Designing a minibinder for an Oceanithermus metallophosphoesterase

The target is a metallophosphoesterase from Oceanithermus.

Target sequence: MTRLYHISDIHVASKYFQPQLMEQLVDEVNRERPDLLVISGDLTDRGLAYEYEEAARWTGRFEVPMLVTPGNHDSRNVGYVHFEELYGSRYRVVRLPGVHIVAADSSEPDLDEGRIGRSIYPWLHEALDSAAEGDLKVFVTHHHLLPVPGAGRERNILQDAGDLLKVLVDHGVELVLNGHKHVPWVWRFEEMLIVNAGTATTNRLRGKGRPSFAIIDLTDEAITVRHKYYDGSEDTLHHPLKRRTPA

Starting binder: DDDDDDDDDDDDADDAEALRQARAIAAVLMEYMSGMSKAEKRRVLRALAEAVGEQIDYLADMDRSDPEIRRAYRVHKKLLRILDRELHALR

This is the structural model for those sequences.
């Protein structure tokens, strides 16, 4: 069994940022010790260097391996340069036993809308093809691929979502992790779960949402997603995906 | 001012919002299927309708006094109706 923690939309230096929640999140992750912490973007508010320095001080407190993607706020003001200096490549492959994770930057500089972009697709194909036979494949990016109910502007999704979805389905990707809309949600799409994390550490919320993070358990038999809140409550709003193709 | 508790109008507003959300999702699904053959579209629509139906059954067993669960339930119900209509239109 592999356990992921999926967090997103931290927004350090935003007036909505809640340092008390970030303290609790650090304590939670370090106590529970998942195999990987996935941060699907928006670590900062304006992509400025001092914001990145503070974000790095917080994320440096996690005692587990991390996979980080930028979001649209992180790419403001040439912020992707600061991202690369502190967090490394915006395009990565992470391998865990039986799990193959591919992450890509969906942000465009100084734009709120996102796109993977045609120039990246050759790399994406190679990254997904490099998975070992039988691996559970995971894709991580910031912008949501499908409309998130309750988020408003439901049609404002990743601009090349259709092309991306076809690539992910054709490669047998089983899990997609996104953020951006601050609303925890899961879609079942073909043989994939598409998971949208809520905002982990802000009170910038839609509808009756609450700050939250996701706990994802990956086994040979199933993918299970739990949304956890800071009052200790959890929910499993979505049907677990049974896996049908062991190697 | 007399704030009479007229809950009937709330149900209509919730249904309209759920339908709007379901239509947005359906539009993306139709775009995803663009260029597929009629037979492939029918297969995909049937698979999606089955998955949405399974999710509805799952949510039906949860506490729908919770607004998040109730919204999820309403949206999936509206989406299923749209998918069924689209599948029927391909006959």
């Amino acid at each position: 069994m592999t356990r992921l923690y999926h967090i997103s939309d931290i927004h350090v230096a935003s007036k909505y940022f809640q340092p008390q929640l970030m303290e609790q999140l650090v304590d939670e992750v370090n106590r529970e010790r998942p195999d990987l912490l996935v941060i699907s973007g928006d670590l900062t508010d304006r992509g400025l260097a001092y914001e990145y320095e503070e974000a790095a001080r917080w994320t440096g407190r996690f005692e587990v391996p991390m996979l980080v993607t930028p979001g649209n706020h992180d790419s403001r003001n040439v912020g992707y340069v600061h991202f690369e200096e502190l967090y490394g490549s915006r395009y990565r492959v992470v391998r865990l036993p039986g799990v193959h994770i591919v992450a890509a930057d969906s942000s465009e500089p100084d734009l709120d809308e996102g796109r993977i972009g045609r120039s990246i697709y050759p790399w994406l194909h190679e990254a997904l093809d490099s998975a070992a036979e039988g691996d559970l494949k995971v894709f991580v990016t910031h912008h949501h691929l499908l409309p998130v109910p309750g988020a408003g502007r439901e049609r404002n999704i990743l601009q090349d979502a259709g092309d991306l979805l076809k690539v992910l389905v054709d490669h047998g990707v089983e899990l997609v992790l996104n953020g951006h809309k601050h609303v925890p949600w899961v879609w079942r799409f073909e043989e994939m779960l598409i998971v949208n994390a809520g905002t982990a550490t802000t009170n910038r919320l839609r509808g009756k949402g609450r700050p939250s993070f996701a706990i994802i358990d990956l086994t040979d038999e199933a993918i299970t997603v739990r949304h956890k809140y800071y009052d200790g409550s959890e929910d499993t709003l979505h049907h677990p995906l049974k896996r049908r193709t062991p190697a | 001012d007399d704030d009479d508790d007229d809950d009937d109008d709330d149900d209509d507003a919730d249904d309209a919002e759920a339908l709007r959300q379901a239509r947005a999702i359906a539009a993306v699904l139709m775009e995803y299927m663009s260029g597929m053959s009629k037979a492939e579209k029918r297969r995909v629509l049937r698979a999606l309708a089955e998955a949405v139906g399974e999710q509805i059954d799952y949510l039906a067993d949860m506490d729908r006094s919770d607004p998040e669960i109730r919204r999820a339930y309403r949206v999936h119900k509206k989406l299923l109706r749209i998918l069924d209509r689209e599948l029927h239109a391909l006959r």

Every structure and every change in binding described here is computed rather than measured.

1. The binder's Q21 rests on target P149, and its E54 forms a salt bridge with target R188. Is Q21N/E54Q predicted to hurt binding? No, it is essentially unchanged, and the starting binder remains the working design. The binder shifts, N21 hydrogen-bonds to target E154, and Q54 has no steady partner. The new bonds may offset the lost bridge.

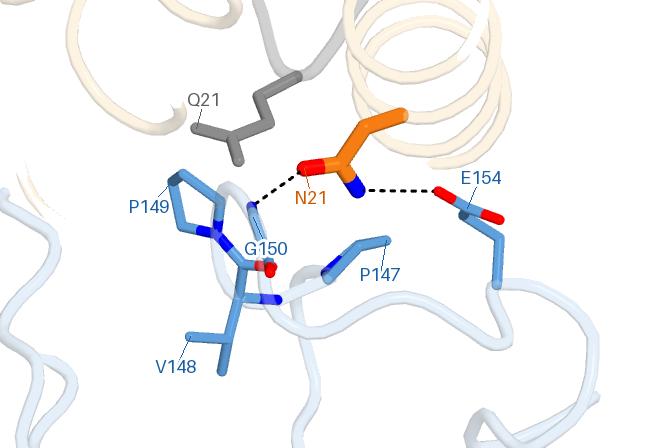
Q21N near target P149 and E154, with the old side chain gray, the new one orange and target residues blue. Here and below, any dashes link polar atoms that lie close in one sampled model; the text follows the consensus of the predictions, so the two can differ.

2. Y58, in the binder's second helix, lies along target T236 to H239 and hydrogen-bonds to the T236 backbone. What affinity change is expected for Y58Q? An increase, so this becomes the working design. Q58 bonds to the backbone of target L237, and the binder resettles, its first helix gaining contacts with target G152 and A161. Removing the bulky ring may allow a better overall fit.

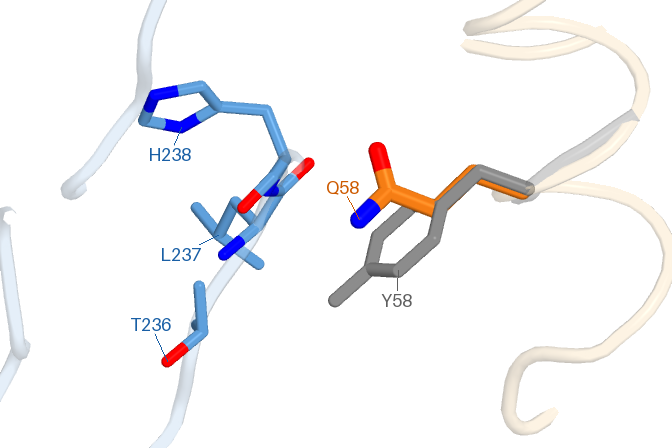
Y58Q beside target T236, L237 and H238, with the old binder laid onto the new pose.

3. Binder E31 touches target G162 near the like-charged D163, P67 grazes target G207, and E68 pairs with target R206. Is E31A/P67A/E68D modelled as tighter or looser? Neither, so it is set aside. The pose shifts and all three positions make little or no contact. Relief of repulsion may balance the lost salt bridge.

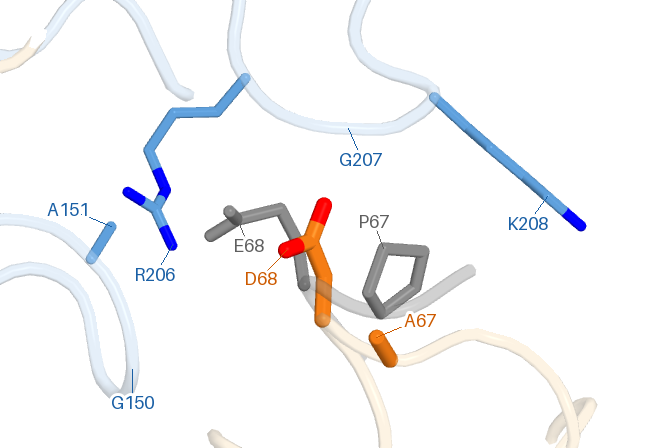
E68D and P67A near target R206, G207 and K208.

4. E68, in the binder's third helix, still pairs with target R206. Does E68F enhance predicted binding? Yes, and it is kept. The ring settles on target V148, G150 and V183. In this setting, covering a nonpolar patch seems worth more than the salt bridge.

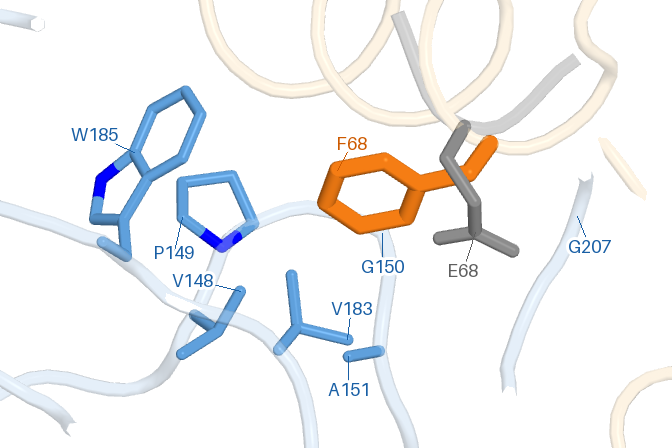
E68F among target V148, G150 and V183.

5. In the binder's first helix, L29 leans on target F189, while E31 sits against target G162, near D163. How does L29V/E31R affect the modelled bound state? It is stabilised, and both mutations carry forward. V29 only brushes F189, but R31 forms a salt bridge with D163. Turning repulsion into attraction is a plausible cause, though neither mutation is tested alone.

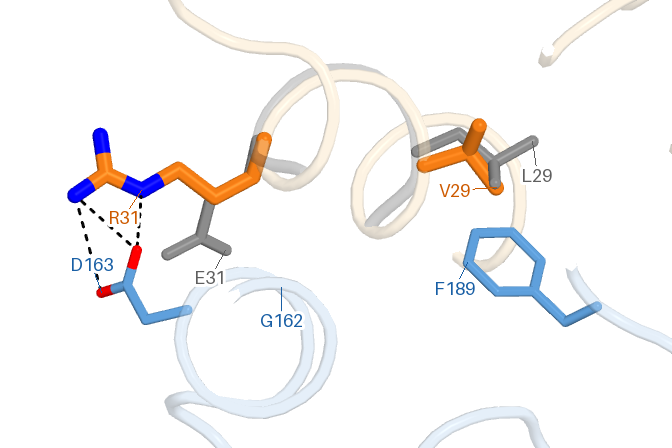
E31R and L29V with target G162, D163 and F189.

6. Binder D1 lies near the like-charged target D112, R20 grazes target E154, and V75 rests on target P149. Should D1G/R20A/V75T be expected to hurt binding? No, it makes little difference, and the working design stands. G1 and A20 have no steady contacts, while T75 stays on P149, probably because threonine is shaped much like valine.

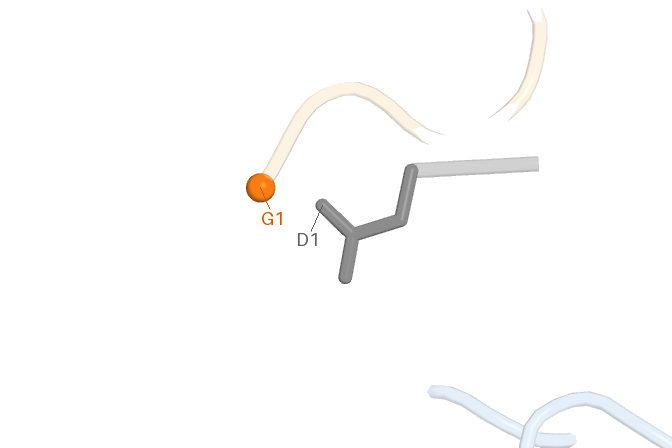
D1G, with the old binder laid onto the new pose and no target residue close enough to draw.

7. Binder L48 sits against target F189, and A72 just reaches target P149 and G150. What is the expected affinity change for L48R/A72V? None to speak of, so it is not adopted. R48 keeps the F189 contact and hydrogen-bonds to the target's R188 backbone, while V72 meets target W185. Contacts lost elsewhere may cancel these gains.

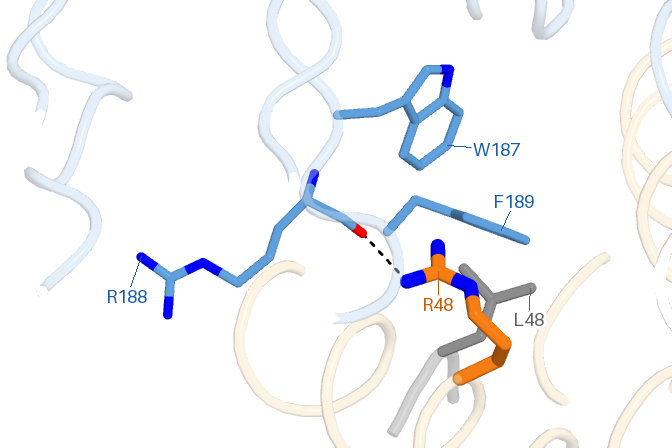
L48R beside target W187, R188 and F189.

8. V28, in the binder's first helix, touches target A161. Is V28L predicted to bind more tightly or more loosely? More loosely, so valine stays. Leucine reaches target L146 and L165 as well as A161, but binder R31 no longer rests on target G162. The longer side chain may crowd the helix, so added contacts need not mean a better fit.

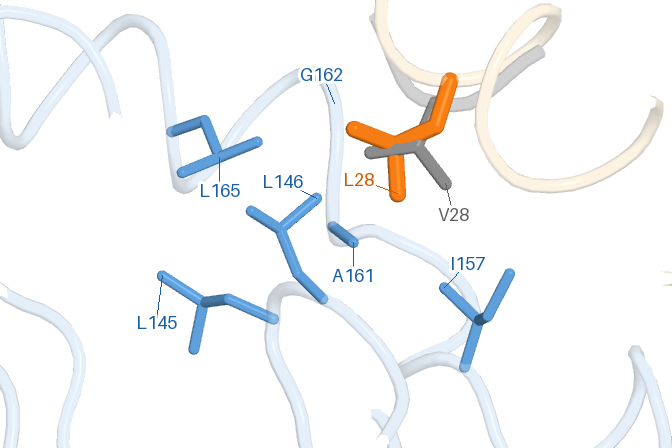
V28L among target L146, A161, G162 and L165.

9. Binder D3 engages target H182, R204 and R206, and M36 grazes target K166. Binder Y32 lies across target L165, K166, V169 and F189 and hydrogen-bonds to E190. Does D3N/Y32T/M36D enhance modelled binding? No, it reduces it sharply, and the candidate is dropped. T32 reaches only target G162, N3 and D36 make glancing contacts, and the shifted binder loses R31's salt bridge. Losing the tyrosine is a likely cause, but the other mutations may share the blame.

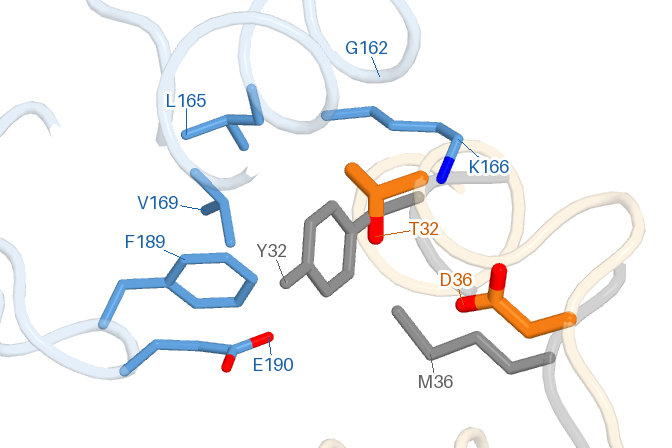
Y32T and M36D near target G162, L165, K166, V169, F189 and E190.

10. D1, at the tip of the binder's acidic tail, lies near target D112. What does D1G alone do to the predicted bound state? It leaves it unaltered and is not kept. G1 makes a backbone hydrogen bond to target D45, but the tail may be too mobile for this to matter.

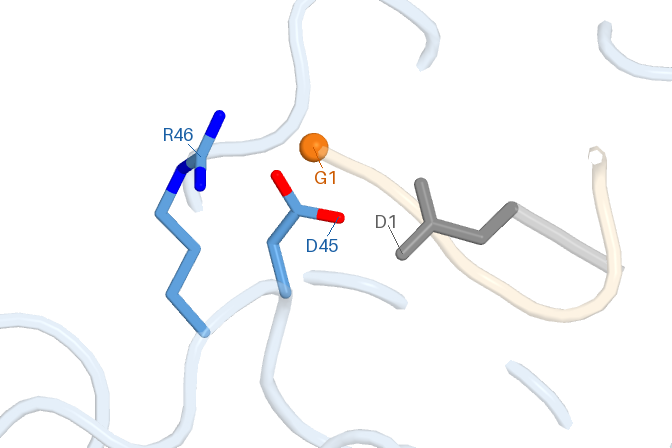
D1G near target D45 and R46, with the old binder laid onto the new pose.

11. Binder D4 forms a salt bridge with target R204. Does D4N hurt computed binding? No, it is about the same, and aspartate stays. N4 skims target D112, while binder D8 pairs with target R206. The tail's aspartates can apparently stand in for one another.

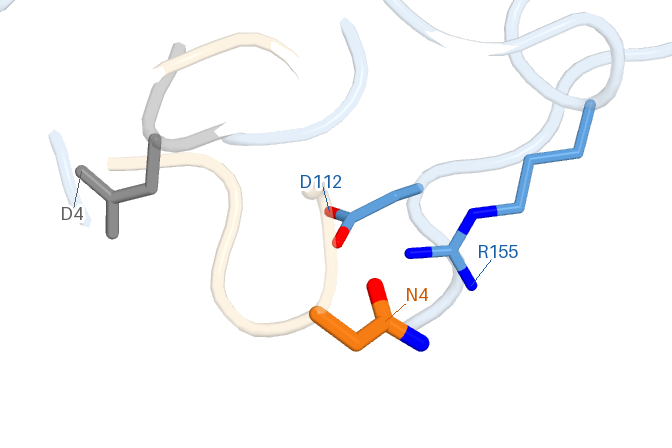
D4N near target D112 and R155, with the old binder laid onto the new pose.

12. Binder D2 brushes target N72, H73 and K181, and R71 hydrogen-bonds to the target's G150 backbone. What affinity change is predicted for D2N/R71E? Hardly any, so the working design holds. The pose shifts, N2 has no steady contact, and E71 rests on G150 without the bond, which suggests that bond is dispensable.

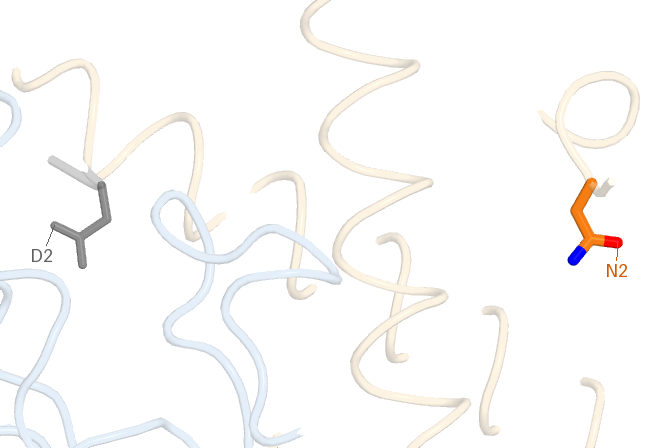
D2N, with the old binder laid onto the new pose and no target residue close enough to draw.

13. Binder F68 covers target V148, G150, V183 and W185, while H76 touches target P149 and W185. Is F68E/H76N expected to be tighter or looser? Neither, and it is set aside. E68 regains its bridge to target R206, and N76 keeps only P149. Since E68F helps in candidate 4, either H76N compensates here or the ring's advantage depends on its surroundings.

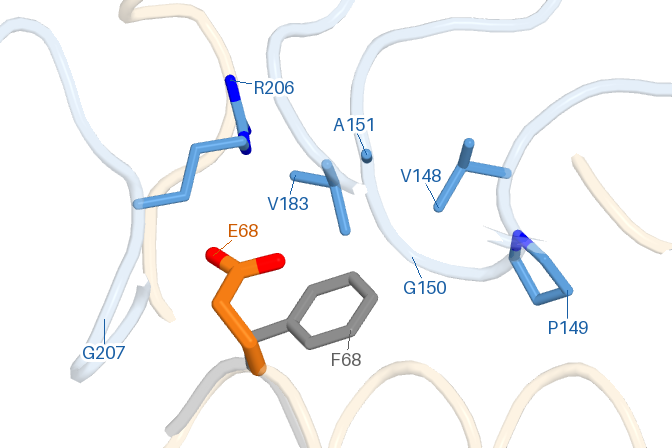
F68E near target V148, G150, V183 and R206.

14. Binder D1 still sits near the negative charge of target D112. Does D1S enhance predicted binding? No, binding is unaltered, and the mutation is not kept. The pose shifts, S1 grazes target K15 and Y16, and binder D7 pairs with target R204, again suggesting a tail without a fixed seat.

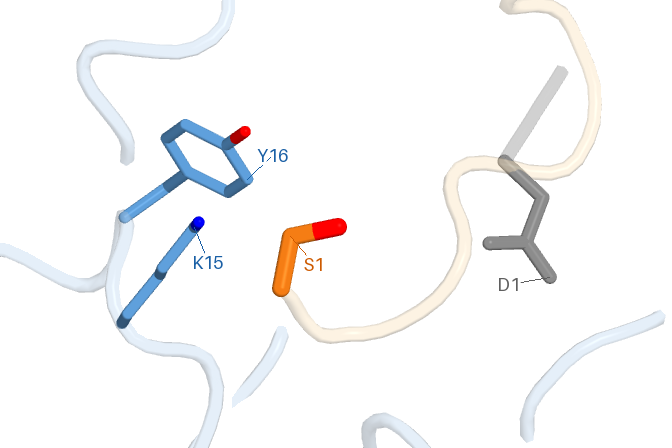
D1S near target K15 and Y16, with the old binder laid onto the new pose.

15. Binder R20 and Q58 lightly touch target E154 and L237, respectively, and H76 contacts target P149 and W185. How does R20Y/Q58M/H76N affect the computed bound state? It is stabilised, and all three carry forward. Y20 lies against target R153, M58 has no steady contact, and N76 rests on P149. Tyrosine packing on arginine may help, but the contacts single out no cause.

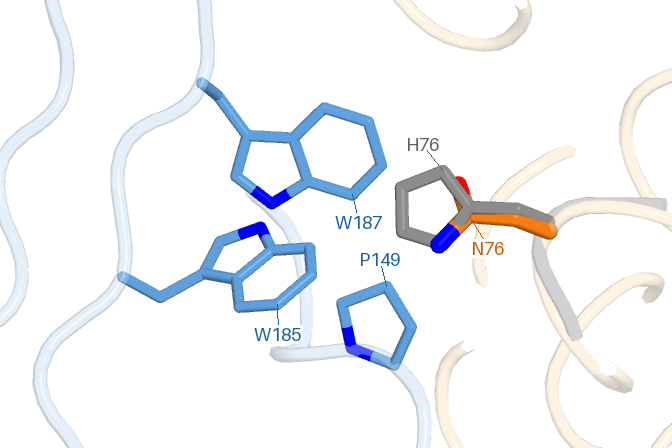
H76N beside target P149, W185 and W187.

16. In the binder's second helix, L48 touches target W187, while Q55 rests on target W185 and hydrogen-bonds to the V186 backbone. Is L48F/Q55D predicted to hurt binding? No, it helps, and becomes the working design. F48 spans target L146, W187 and F189. D55 stays on W185 without the bond, and binder V44 and M58 gain contacts with F189 and W185, respectively. Fuller coverage of this aromatic strand probably helps, though the two mutations cannot be separated.

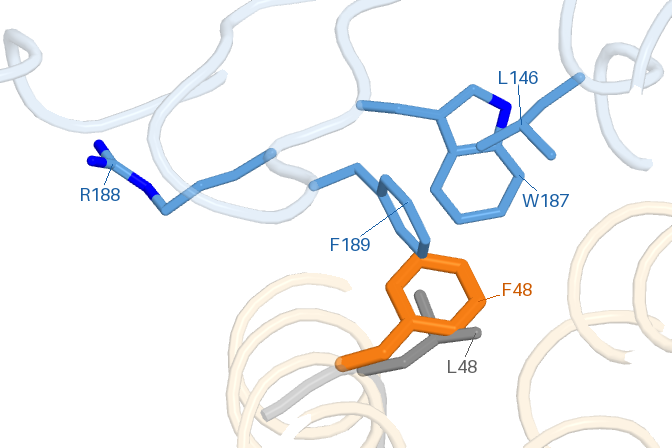
L48F among target L146, W187 and F189.

17. Binder R31 pairs with target D163, and M58 lies on target W185 and L237. What is the expected affinity change for R31H/M58Q? None of note, so neither is adopted. H31 hydrogen-bonds to D163, and Q58 to the L237 backbone. These bonds may adequately replace the salt bridge and the W185 contact.

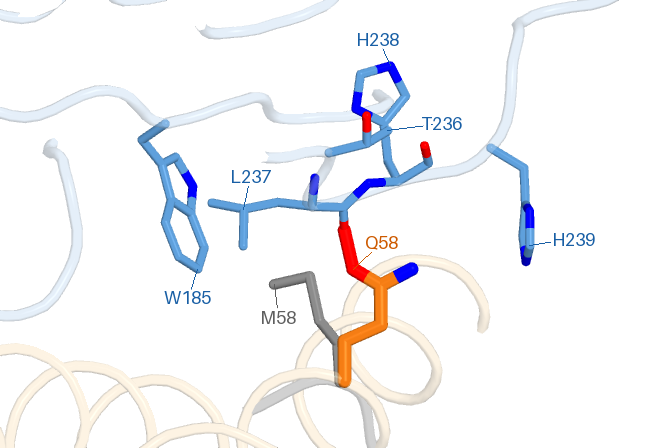
M58Q near target W185 and L237.

18. Binder D1 now just brushes target D112. Is D1T modelled as tighter or looser? Neither, and the working design stands. T1 finds no steady partner, consistent with this position contributing little.

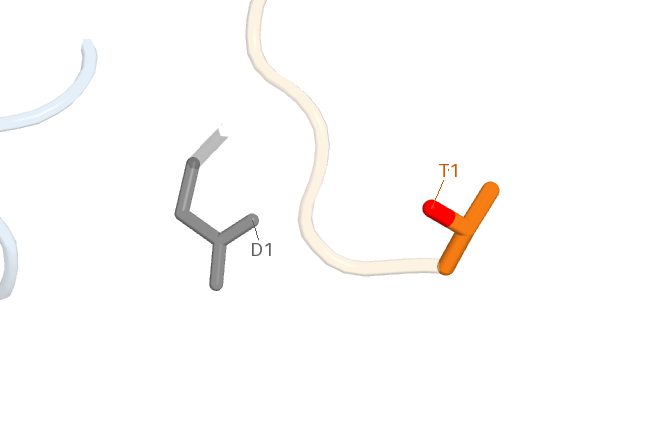
D1T, with the old binder laid onto the new pose and no target residue close enough to draw.

The best design is candidate 16, which carries R20Y/L29V/E31R/L48F/Q55D/Y58M/E68F/H76N. It is predicted to bind far better than the starting binder, with a confidently modelled interface.

Final sequence: DDDDDDDDDDDDADDAEALYQARAIAAVVMRYMSGMSKAEKRRVLRAFAEAVGEDIDMLADMDRSDPFIRRAYRVNKKLLRILDRELHALR

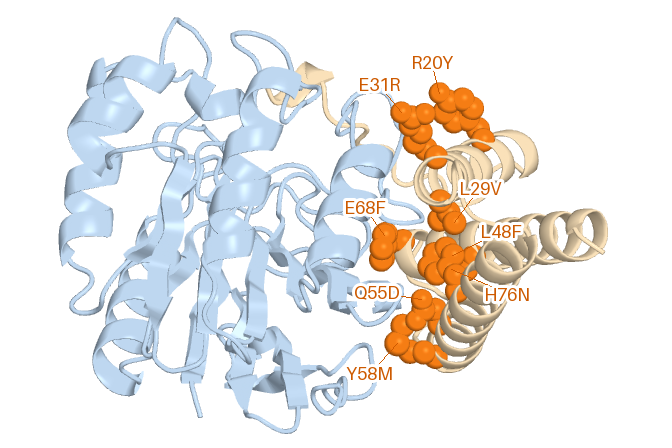
The final complex, with the target pale blue, the binder pale orange and side chains that differ from the start as orange spheres.

The predictions favor a binder that covers the target's W185, W187 and F189 strand and the neighbouring L146 to G150 loop with mostly nonpolar side chains. Binder I25, V29, V44, F48 and L79 supply much of this surface. An aromatic at binder position 48 appears to suit the strand, and one at 68 suits the patch around target G150 and V183, though glutamate there is tolerated alongside N76.

They also favor keeping binder Y32, which combines broad packing with a hydrogen bond to target E190, and a compact valine at 28. At binder 31, arginine or histidine complements target D163. At binder 58, glutamine does better than tyrosine, and methionine also serves.

The changes to avoid, on these predictions, are leucine at binder 28, a return to tyrosine at 58, and shrinking Y32, at least together with D3N and M36D. Single substitutions in the binder's acidic tail offer no expected gain.